# Antibody variants against ribosomal protein bS16

The target was small ribosomal subunit protein bS16 from Opitutus terrae.

Target sequence: MALKIRLTKVGSVHQPLYRVVVAEARSRRDGDAVENLGTYTPKSKGSPIKLNMERVDYWLSKGALPTNTMHAMIKKARRSAAAQAEAAPAASA

Starting antibody Fv, numbered sequentially along each chain: VH: QVQLQESGPGLVKPSQTLSLTCSFSGFLLTSPTDLIGWIRQPSGKGLEWLAYIRSNDKIAYNPSLKSRLTISKDTSKNQVSLKITSVTAADTAVYFCAREEGIALEYWGQGTLVTVSS VL: DIQMTQSTSSLSASVGDRVTITCRASQRILGFLAWYQQKPGKAVKLLIYYASRLHSGVPSRFSGSGSGTDYTLTISSLQQEDFATYFCQQDLSAPWTFGQGTKLEIK

Computed backbone of the complex, before any changes:
Amino acid sequence: MALKIRLTKVGSVHQPLYRVVVAEARSRRDGDAVENLGTYTPKSKGSPIKLNMERVDYWLSKGALPTNTMHAMIKKARRSAAAQAEAAPAASA
Amino acid sequence: QVQLQESGPGLVKPSQTLSLTCSFSGFLLTSPTDLIGWIRQPSGKGLEWLAYIRSNDKIAYNPSLKSRLTISKDTSKNQVSLKITSVTAADTAVYFCAREEGIALEYWGQGTLVTVSS
Amino acid sequence: DIQMTQSTSSLSASVGDRVTITCRASQRILGFLAWYQQKPGKAVKLLIYYASRLHSGVPSRFSGSGSGTDYTLTISSLQQEDFATYFCQQDLSAPWTFGQGTKLEIK
């Protein structure tokens, strides 16, 4: 079973929204996702990608293959999460 | 067509500030996954990542050098600059800038040698 | 920090040989590994990203494999232009670290 991590469009031209999904490589339909991993909202600013990084990493460890687009987005999301963790005050809980 | 070129002072005295410039052409730094990074290589040694700056001005520094590094960009000039304060002989290296177009460091400059010598 | 180790610093081979260069990460990196080629006086080139994906314009004799902590770069039939130094790099987490390099020399 070949699994991919890819975007699936669920919004409209005026309100584009994507789900990030694990799906079988032969699946071409939006409804055939194995698991939803998050959302992508392509806006000009802010934090457009929301990922459950624990589930992303689980599926990567099981050999799921991200598309090049998802590969870049996963790296950006991980770097953003690391930056927020580093910026958190060490003295505060 | 994508090109990056480093420029720097060649020779810097200990305790001074090293200033480097990466000039690039053939692309605009506009995609949210684009970044320019700095990597250095001391003679006979491996590569050490120093810093990057993204198109949206997010910055990361190598924690071991963070207190001495400042990265900035000037999009009107297609330039990214790196400053390293309080240099020592340990900062003698070839300095590279490189572009990550979202996947890996796809495009590198040829490097510029900086020697720190009294 | 994630340490990247290339256990072989220098490797001699002849044109036509199959060459394998190894890279080990100090912890799992989930395939976020790239391979680079460095020649004196030339810009560093990306060969392989995400452990096994060939970068555009790179000859098909290059391939990458591995998972977890152990990764390899293979050149299936070595050419004269392939004599260079090869670096692996993890880009899972900062600081993004490189192996020390494997210099491939003509026998």

Every structure and outcome here was predicted by computer, and none was measured in a laboratory.

## 1. Heavy-chain Lys58Ile/Glu100Asp

In the starting design, the first incumbent, heavy-chain Lys58 had no steady target contact, while Glu100 in CDR-H3 formed salt bridges with target Lys75 and Arg79. For the binder carrying Lys58Ile/Glu100Asp, predicted association was strongly disfavored relative to the incumbent.

The variant could not be placed reliably on the target. Aspartate keeps glutamate's charge with less reach, but no contacts were available to explain the loss or assign it to either substitution.

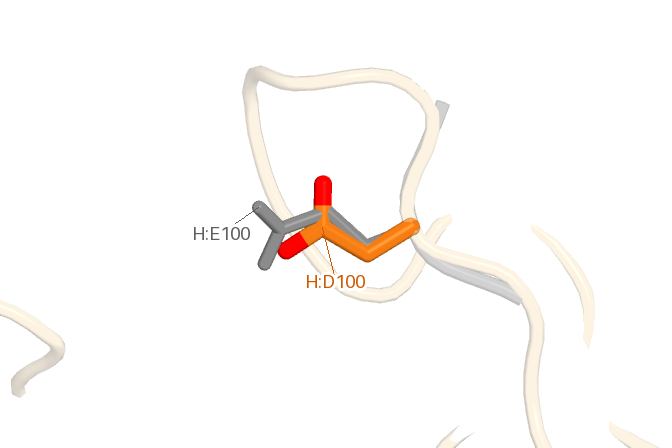
Heavy-chain Glu100Asp, with the old binder overlaid on the new pose, the old side chain gray and the new orange; target residues, blue in other close-ups, are too distant to appear. Here and below, any dashes link polar atoms that lie close in one sampled model; the text counts only contacts that most of the models share.

## 2. Light-chain Asp91Trp

Light-chain Asp91, in CDR-L3, formed a salt bridge with target Lys75. Relative to the incumbent, Asp91Trp made the predicted interaction far weaker.

No trustworthy pose emerged. Tryptophan probably deprived the lysine of a countercharge, and its bulk may also have been hard to accommodate.

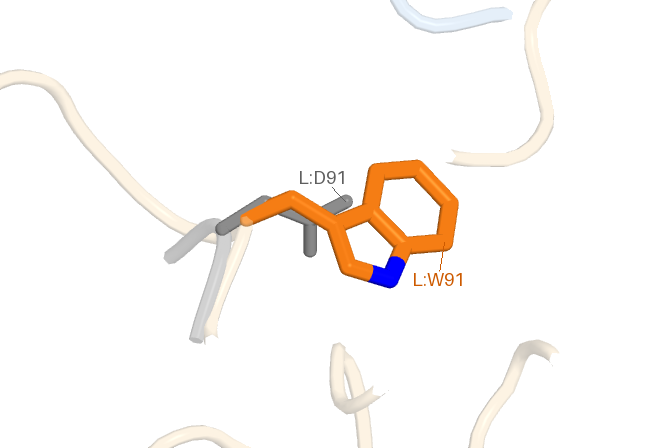
Light-chain Asp91Trp, with the old binder overlaid on the new pose and no target residue near enough to draw.

## 3. Heavy-chain Glu100Phe/light-chain Arg53Tyr

Heavy-chain Glu100 paired with target Lys75 and Arg79, while light-chain Arg53 in CDR-L2 hydrogen-bonded to target Asn68 and the Pro66 backbone. According to the prediction, these aromatic substitutions made the binder much worse at holding the target.

Its placement was again uncertain. Losing either set of polar contacts could have been responsible, and the starting design remained the incumbent.

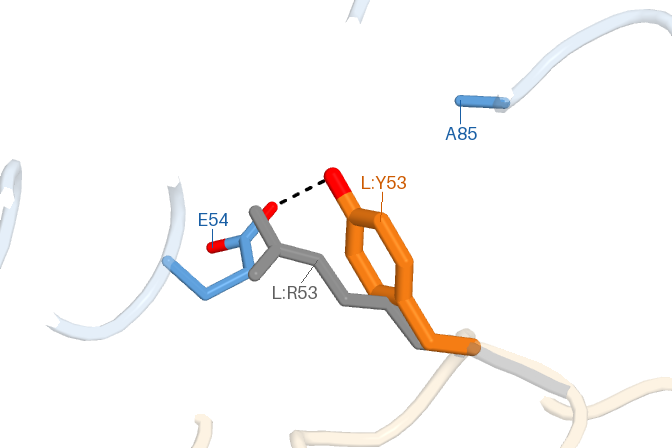
Light-chain Arg53Tyr near target Glu54 and Ala85, with the old binder overlaid on the new pose.

## 4. Light-chain Trp96Ser

Light-chain Trp96, in CDR-L3, rested against target Arg79. Once Trp96Ser was in place, the binder was predicted to bind more tightly, and this variant became the incumbent.

Serine made no lasting target contact, but light-chain Asp91 gained a salt bridge to target Arg79, while heavy-chain Lys66 lost its bridge to target Glu86. Removing the large ring may have let the arginine approach the binder's acidic groups.

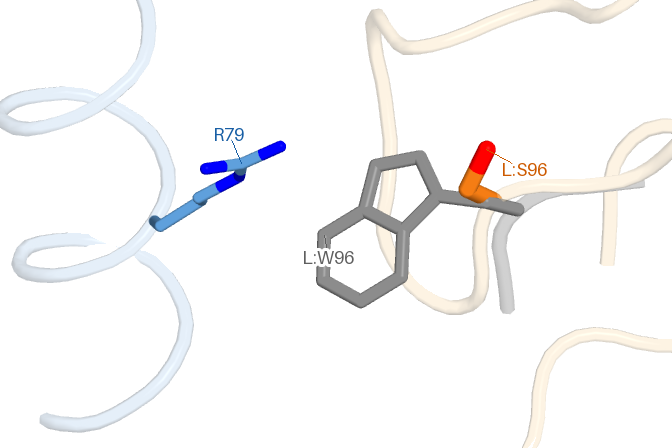
Light-chain Trp96Ser with target Arg79.

## 5. Heavy-chain Arg54Asp/Asn56Asp

In CDR-H2, heavy-chain Arg54 lay against target Lys76 and near the like charge of Arg79, while heavy-chain Asn56 had no steady partner. Arg54Asp/Asn56Asp merited a look because it improved predicted binding, and both substitutions were carried forward.

Each aspartate formed a salt bridge with target Lys76. Exchanging repulsion for attraction beside this basic helix was the likely benefit, although the share of each substitution was unknown.

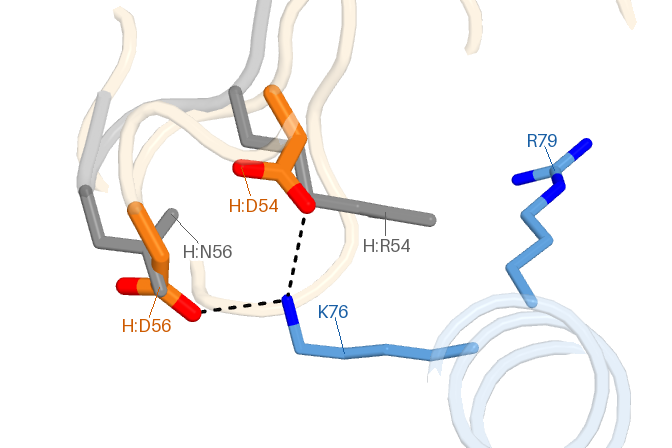
Heavy-chain Arg54Asp/Asn56Asp with target Lys76 and Arg79.

## 6. Heavy-chain Lys58Ile/Gly102Glu

Heavy-chain Lys58 in CDR-H2 still lacked a steady contact, and Gly102 in CDR-H3 only grazed target His71, Ala72 and Lys75. In the model, Lys58Ile/Gly102Glu appeared to leave binding no better or worse, so the incumbent stayed.

Ile58 packed against target Arg79 and Ser80, whereas Glu102 merely brushed target Asn68, Thr69, His71 and Ala72. Target Arg79 gained contacts with heavy-chain Pro32, Leu35 and Asp54 but lost light-chain Asp91, and heavy-chain Ile103 left target His71. Gains and losses may have cancelled.

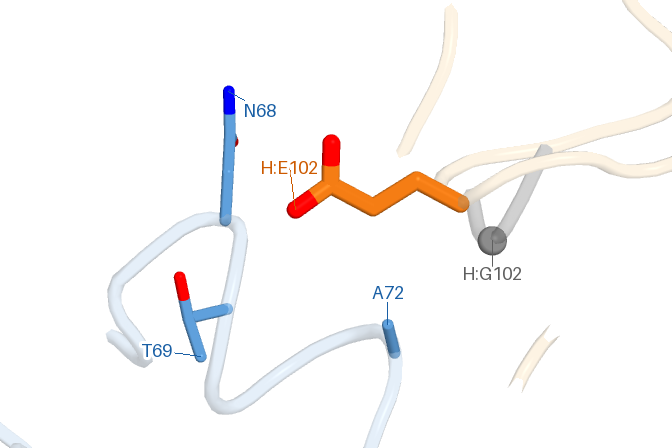
Heavy-chain Gly102Glu with target Asn68, Thr69 and Ala72.

## 7. Heavy-chain Asp54Trp/light-chain Leu30Tyr

Heavy-chain Asp54 paired with target Lys76, and light-chain Leu30 in CDR-L1 touched target Asp57 and Ser61. For the binder carrying both substitutions, predicted association was on par with the incumbent, which was retained.

Trp54 lay across target Lys76, Arg79 and Ser80, and Tyr30 met target Leu60 and Ser61. CDR-H1 gained packing, while contacts with target Asn68, His71 and Arg79 were lost elsewhere. The added surface plausibly offset the missing charge pairing.

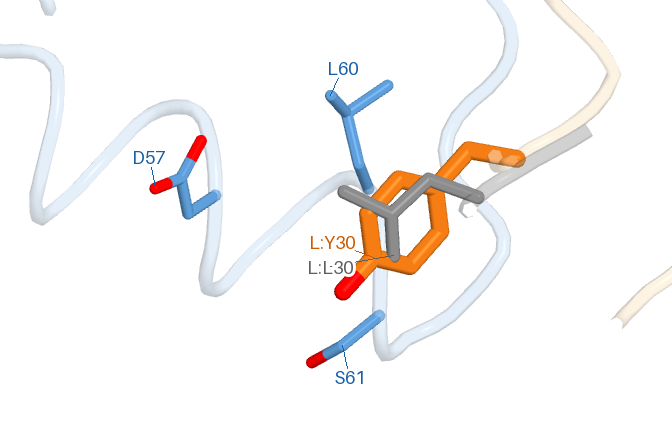
Light-chain Leu30Tyr with target Asp57, Leu60 and Ser61.

## 8. Heavy-chain Gly102Glu/light-chain Leu92Tyr

Heavy-chain Gly102 scarcely reached the target, while light-chain Leu92 in CDR-L3 met target Arg78 through packing and a backbone hydrogen bond. Relative to the incumbent, the pair made the predicted interaction neither stronger nor weaker, and it was not kept.

Tyr92 preserved those contacts and added a hydrogen bond to target Asp57. Glu102 packed against target Asn68, as did heavy-chain Ile103, which left target His71. That shift may have offset any benefit from the tyrosine.

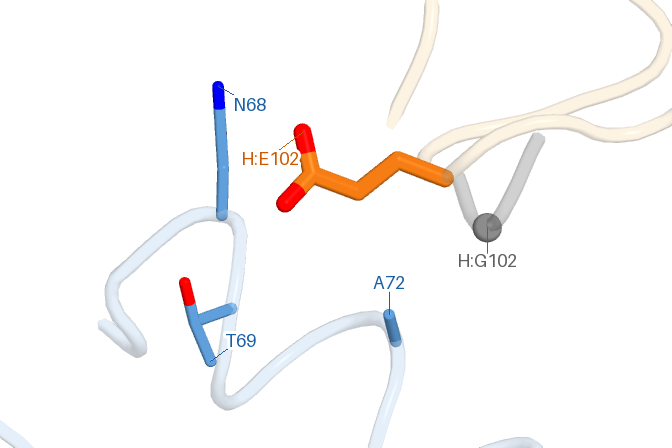
Heavy-chain Gly102Glu beside target Asn68, Thr69 and Ala72.

## 9. Light-chain Tyr50Arg

Light-chain Tyr50, in CDR-L2, lay against target Pro66 and His71. According to the prediction, Tyr50Arg made the binder worse at holding the target.

Arg50 still touched target His71 and hydrogen-bonded to Asn68 and the Pro66 backbone. However, light-chain Arg53 lost those same bonds, and light-chain Tyr49 lost its packing against target Asn68. The new arginine apparently took over a neighbor's role at the cost of a useful aromatic ring.

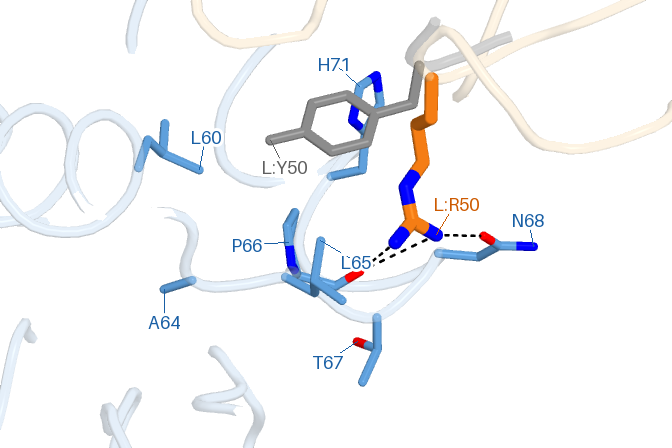
Light-chain Tyr50Arg with nearby target residues, including Pro66, Asn68 and His71.

## 10. Heavy-chain Tyr52Trp/Asp54Trp

In CDR-H2, heavy-chain Tyr52 rested against target Arg79, and heavy-chain Asp54 paired with target Lys76. Once both tryptophans were in place, the binder was predicted to bind more loosely than the incumbent.

Both rings contacted target Arg79, Trp54 also touched target Lys76, and CDR-H1 gained packing, but the salt bridge at position 54 disappeared. Since variant 7 tolerated Trp54, the likelier trouble was Trp52 or crowding between the rings.

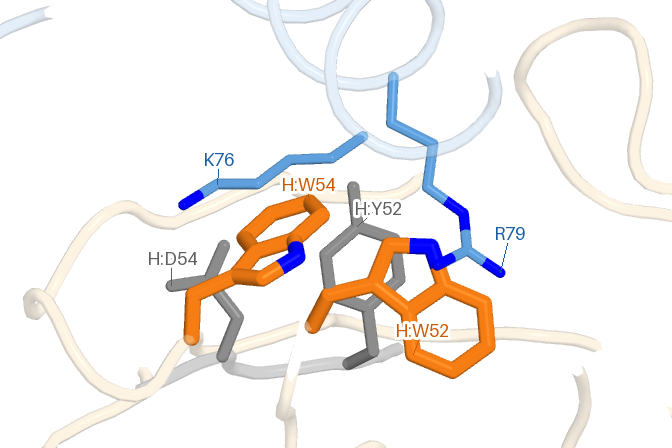
Heavy-chain Tyr52Trp/Asp54Trp with target Lys76 and Arg79.

## 11. Heavy-chain Gly102Ile/light-chain Tyr49His

Heavy-chain Gly102 made only glancing contacts, whereas light-chain Tyr49, a framework residue, packed against target Asn68 and hydrogen-bonded to it. This pair merited a look because it impaired predicted binding relative to the incumbent.

His49 only skimmed target Asn68 and His71. Ile102 hardly reached target Ala72, which lost its packing with heavy-chain Thr33. Histidine was perhaps too short to replace tyrosine, though bulk at position 102 could also have contributed.

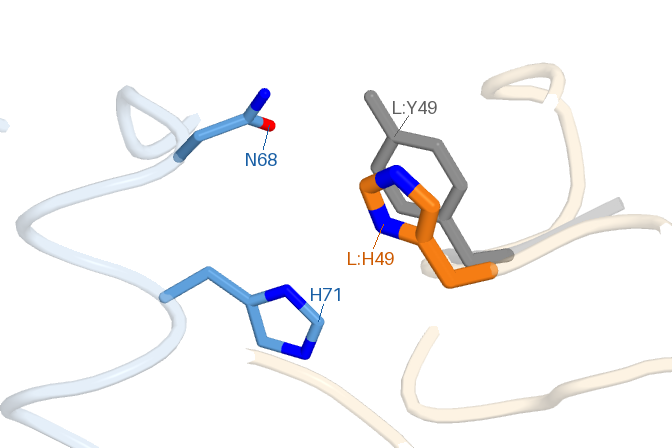
Light-chain Tyr49His with target Asn68 and His71.

## 12. Light-chain Leu30Tyr/Tyr49His

Light-chain Leu30 touched target Asp57 and Ser61, and light-chain Tyr49 engaged target Asn68. In the model, Leu30Tyr/Tyr49His appeared to leave the binder worse at binding than the incumbent.

Tyr30 met target Leu60 and Ser61, and His49 again lacked the hydrogen bond to target Asn68. New heavy-chain contacts with target Gly46, Met73 and Arg79 did not compensate. Tyr49His, shared with variant 11, was the likelier cause, although it was not tested alone.

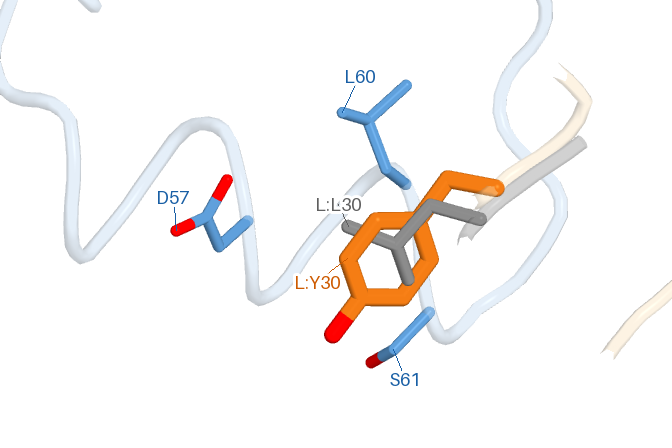
Light-chain Leu30Tyr beside target Asp57, Leu60 and Ser61.

## 13. Heavy-chain Lys58Ile/light-chain Leu92Tyr

Heavy-chain Lys58 had no consistent partner, and light-chain Leu92 contacted target Arg78. For the binder carrying both substitutions, predicted association was slightly favored, making this variant the incumbent.

Ile58 packed against target Arg79 and Ser80. Tyr92 lay against target Asp57 and Arg78, trading the backbone hydrogen bond with Arg78 for a bond to Asp57. Target Arg79 gained packing with heavy-chain Leu35 and switched a salt bridge from light-chain Asp91 to heavy-chain Asp54. Fuller packing may explain the small gain. Each substitution had earlier been neutral alongside heavy-chain Gly102Glu, so neither earned sole credit.

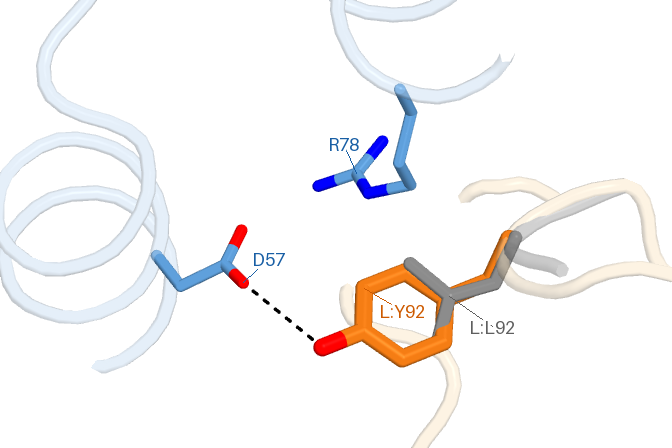
Light-chain Leu92Tyr with target Asp57 and Arg78.

## 14. Heavy-chain Glu100Asp/Ile103Thr

Heavy-chain Glu100 bridged target Lys75 and Arg79. Its CDR-H3 neighbor Ile103 touched target His71 and made a backbone hydrogen bond to Lys75. Relative to the incumbent, the pair made the predicted interaction neither stronger nor weaker, and it was set aside.

Asp100 reached only target Lys75, and Thr103 kept only the backbone bond. New contacts, including heavy-chain Asp54 packing against target Arg79, may have compensated. Ile58 and Asp100 had fared very poorly together in variant 1, so their effect seemed to depend on the surroundings, perhaps on the now acidic CDR-H2.

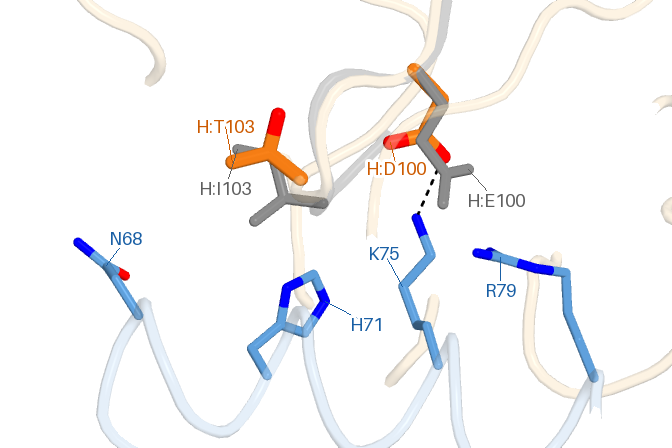
Heavy-chain Glu100Asp/Ile103Thr with target Asn68, His71, Lys75 and Arg79.

## 15. Heavy-chain Ile103Thr

This variant changed only heavy-chain Ile103, which contacted target His71 and Lys75. According to the prediction, Ile103Thr made the binder no better or worse at holding the target, and the incumbent stood.

Threonine preserved both the packing against target His71 and the backbone hydrogen bond to Lys75. Its similar branched shape probably sufficed, since a backbone bond needs no particular side chain.

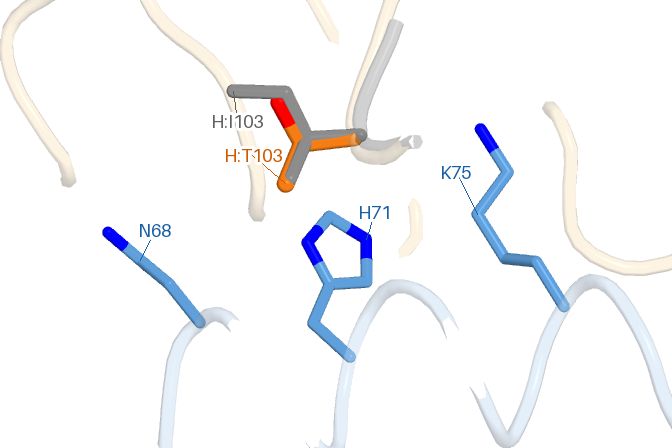
Heavy-chain Ile103Thr with target Asn68, His71 and Lys75.

## 16. Heavy-chain Tyr52Asp/light-chain Leu30Trp

Heavy-chain Tyr52 supported target Arg79, and light-chain Leu30 fitted against target Asp57, Leu60 and Ser61. Once both substitutions were in place, the binder was predicted to bind far more loosely than the incumbent.

Asp52 formed a salt bridge with target Arg79, but heavy-chain Glu100 lost its own. Trp30 touched target Leu60 and Ser61, while light-chain Phe32 lost packing against target Ile74 and Lys75. Either substitution may have disrupted a well-placed neighbor.

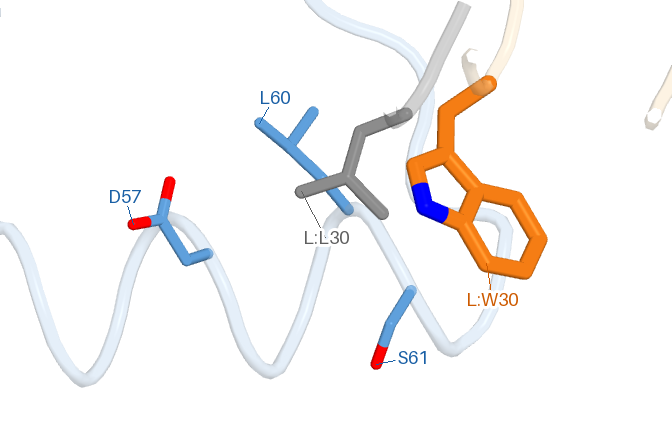
Light-chain Leu30Trp with target Asp57, Leu60 and Ser61.

## 17. Heavy-chain Asp56Trp/light-chain Tyr92Thr

Heavy-chain Asp56 paired with target Lys76, and light-chain Tyr92 engaged target Asp57 and Arg78. These substitutions merited a look because they impaired predicted binding relative to the incumbent.

Trp56 lay against target Pro48 instead, and Thr92 made only a backbone hydrogen bond to target Arg78. Heavy-chain Asp54 and Ile58 lost their hold on target Arg79. New contacts with target Glu86 apparently could not replace the lost charge pairing and packing.

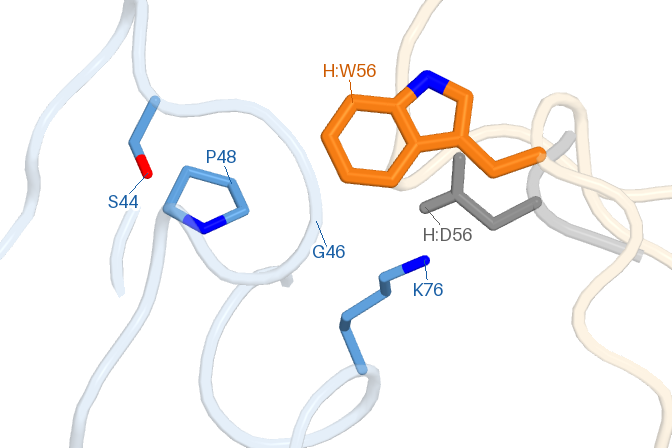
Heavy-chain Asp56Trp with target Ser44, Gly46, Pro48 and Lys76.

## 18. Heavy-chain Gly102Trp/light-chain Tyr50His

Heavy-chain Gly102 grazed target Ala72 and Lys75, while light-chain Tyr50 rested against target Pro66 and His71. In the model, the pair appeared to leave the binder worse at binding than the incumbent.

His50 kept the tyrosine's partners, and both it and the heavy-chain Ile103 backbone hydrogen-bonded to target His71. Trp102 scarcely touched target Ala72, which lost contact with heavy-chain Thr33, and heavy-chain Ile58 left target Arg79. As in variant 11, hydrophobic bulk at position 102 may have disturbed nearby packing, but the smaller ring at position 50 could also have mattered.

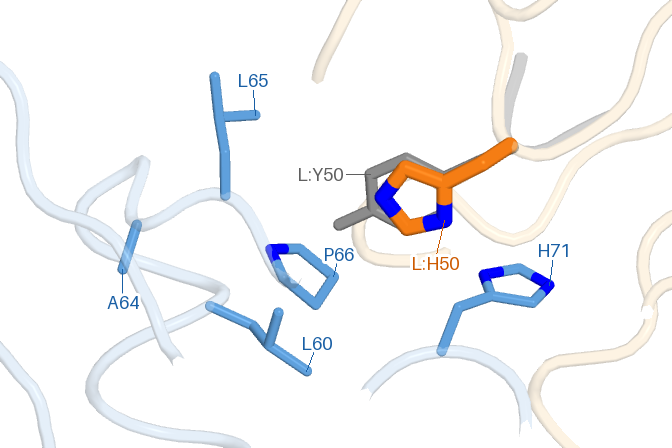
Light-chain Tyr50His with nearby target residues, including Pro66 and His71.

## The final design and what the predictions favor

Variant 13 was the best overall, with predicted binding far better than the start and a confidently modelled interface. It carried heavy-chain Arg54Asp/Asn56Asp/Lys58Ile and light-chain Leu92Tyr/Trp96Ser.

Final sequence: VH: QVQLQESGPGLVKPSQTLSLTCSFSGFLLTSPTDLIGWIRQPSGKGLEWLAYIDSDDIIAYNPSLKSRLTISKDTSKNQVSLKITSVTAADTAVYFCAREEGIALEYWGQGTLVTVSS VL: DIQMTQSTSSLSASVGDRVTITCRASQRILGFLAWYQQKPGKAVKLLIYYASRLHSGVPSRFSGSGSGTDYTLTISSLQQEDFATYFCQQDYSAPSTFGQGTKLEIK

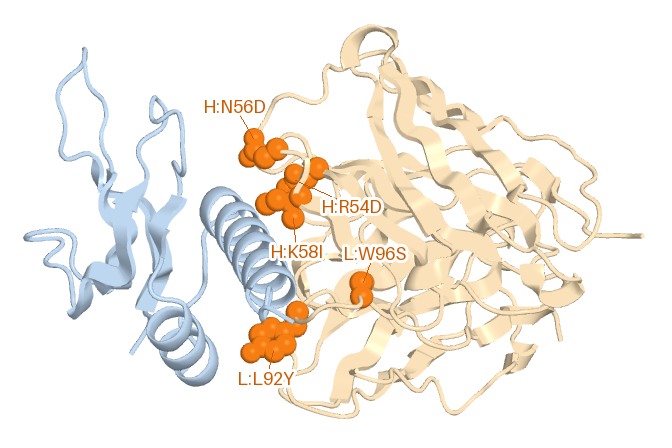
The final complex, with the target pale blue, the binder pale orange and side chains that differ from the start as orange spheres.

The predictions favored acidic side chains facing target Lys75, Lys76 and Arg79, supplied by heavy-chain Asp54, Asp56 and Glu100 and light-chain Asp91. Around target Arg79, they favored packing from heavy-chain Leu35, Tyr52 and Ile58, with a small residue at light-chain position 96.

Elsewhere, the favored designs kept light-chain Tyr49, Tyr50 and Arg53 for aromatic packing and hydrogen bonds around target Pro66, Asn68 and His71. Light-chain Leu30, Phe32 and Tyr92 provided aliphatic and aromatic cover for target Asp57, Leu60 and Arg78. Heavy-chain position 103 accepted isoleucine or threonine, and no variant replacing heavy-chain Gly102 came out ahead.

The predictions argued most directly against tryptophan at light-chain position 91 or 96 and arginine at light-chain position 50. Paired substitutions also suggested avoiding positive charge at heavy-chain position 54, a shorter side chain at light-chain position 49, and replacement of heavy-chain Tyr52. New contacts were generally not favored when they came at the expense of a neighbor's existing ones.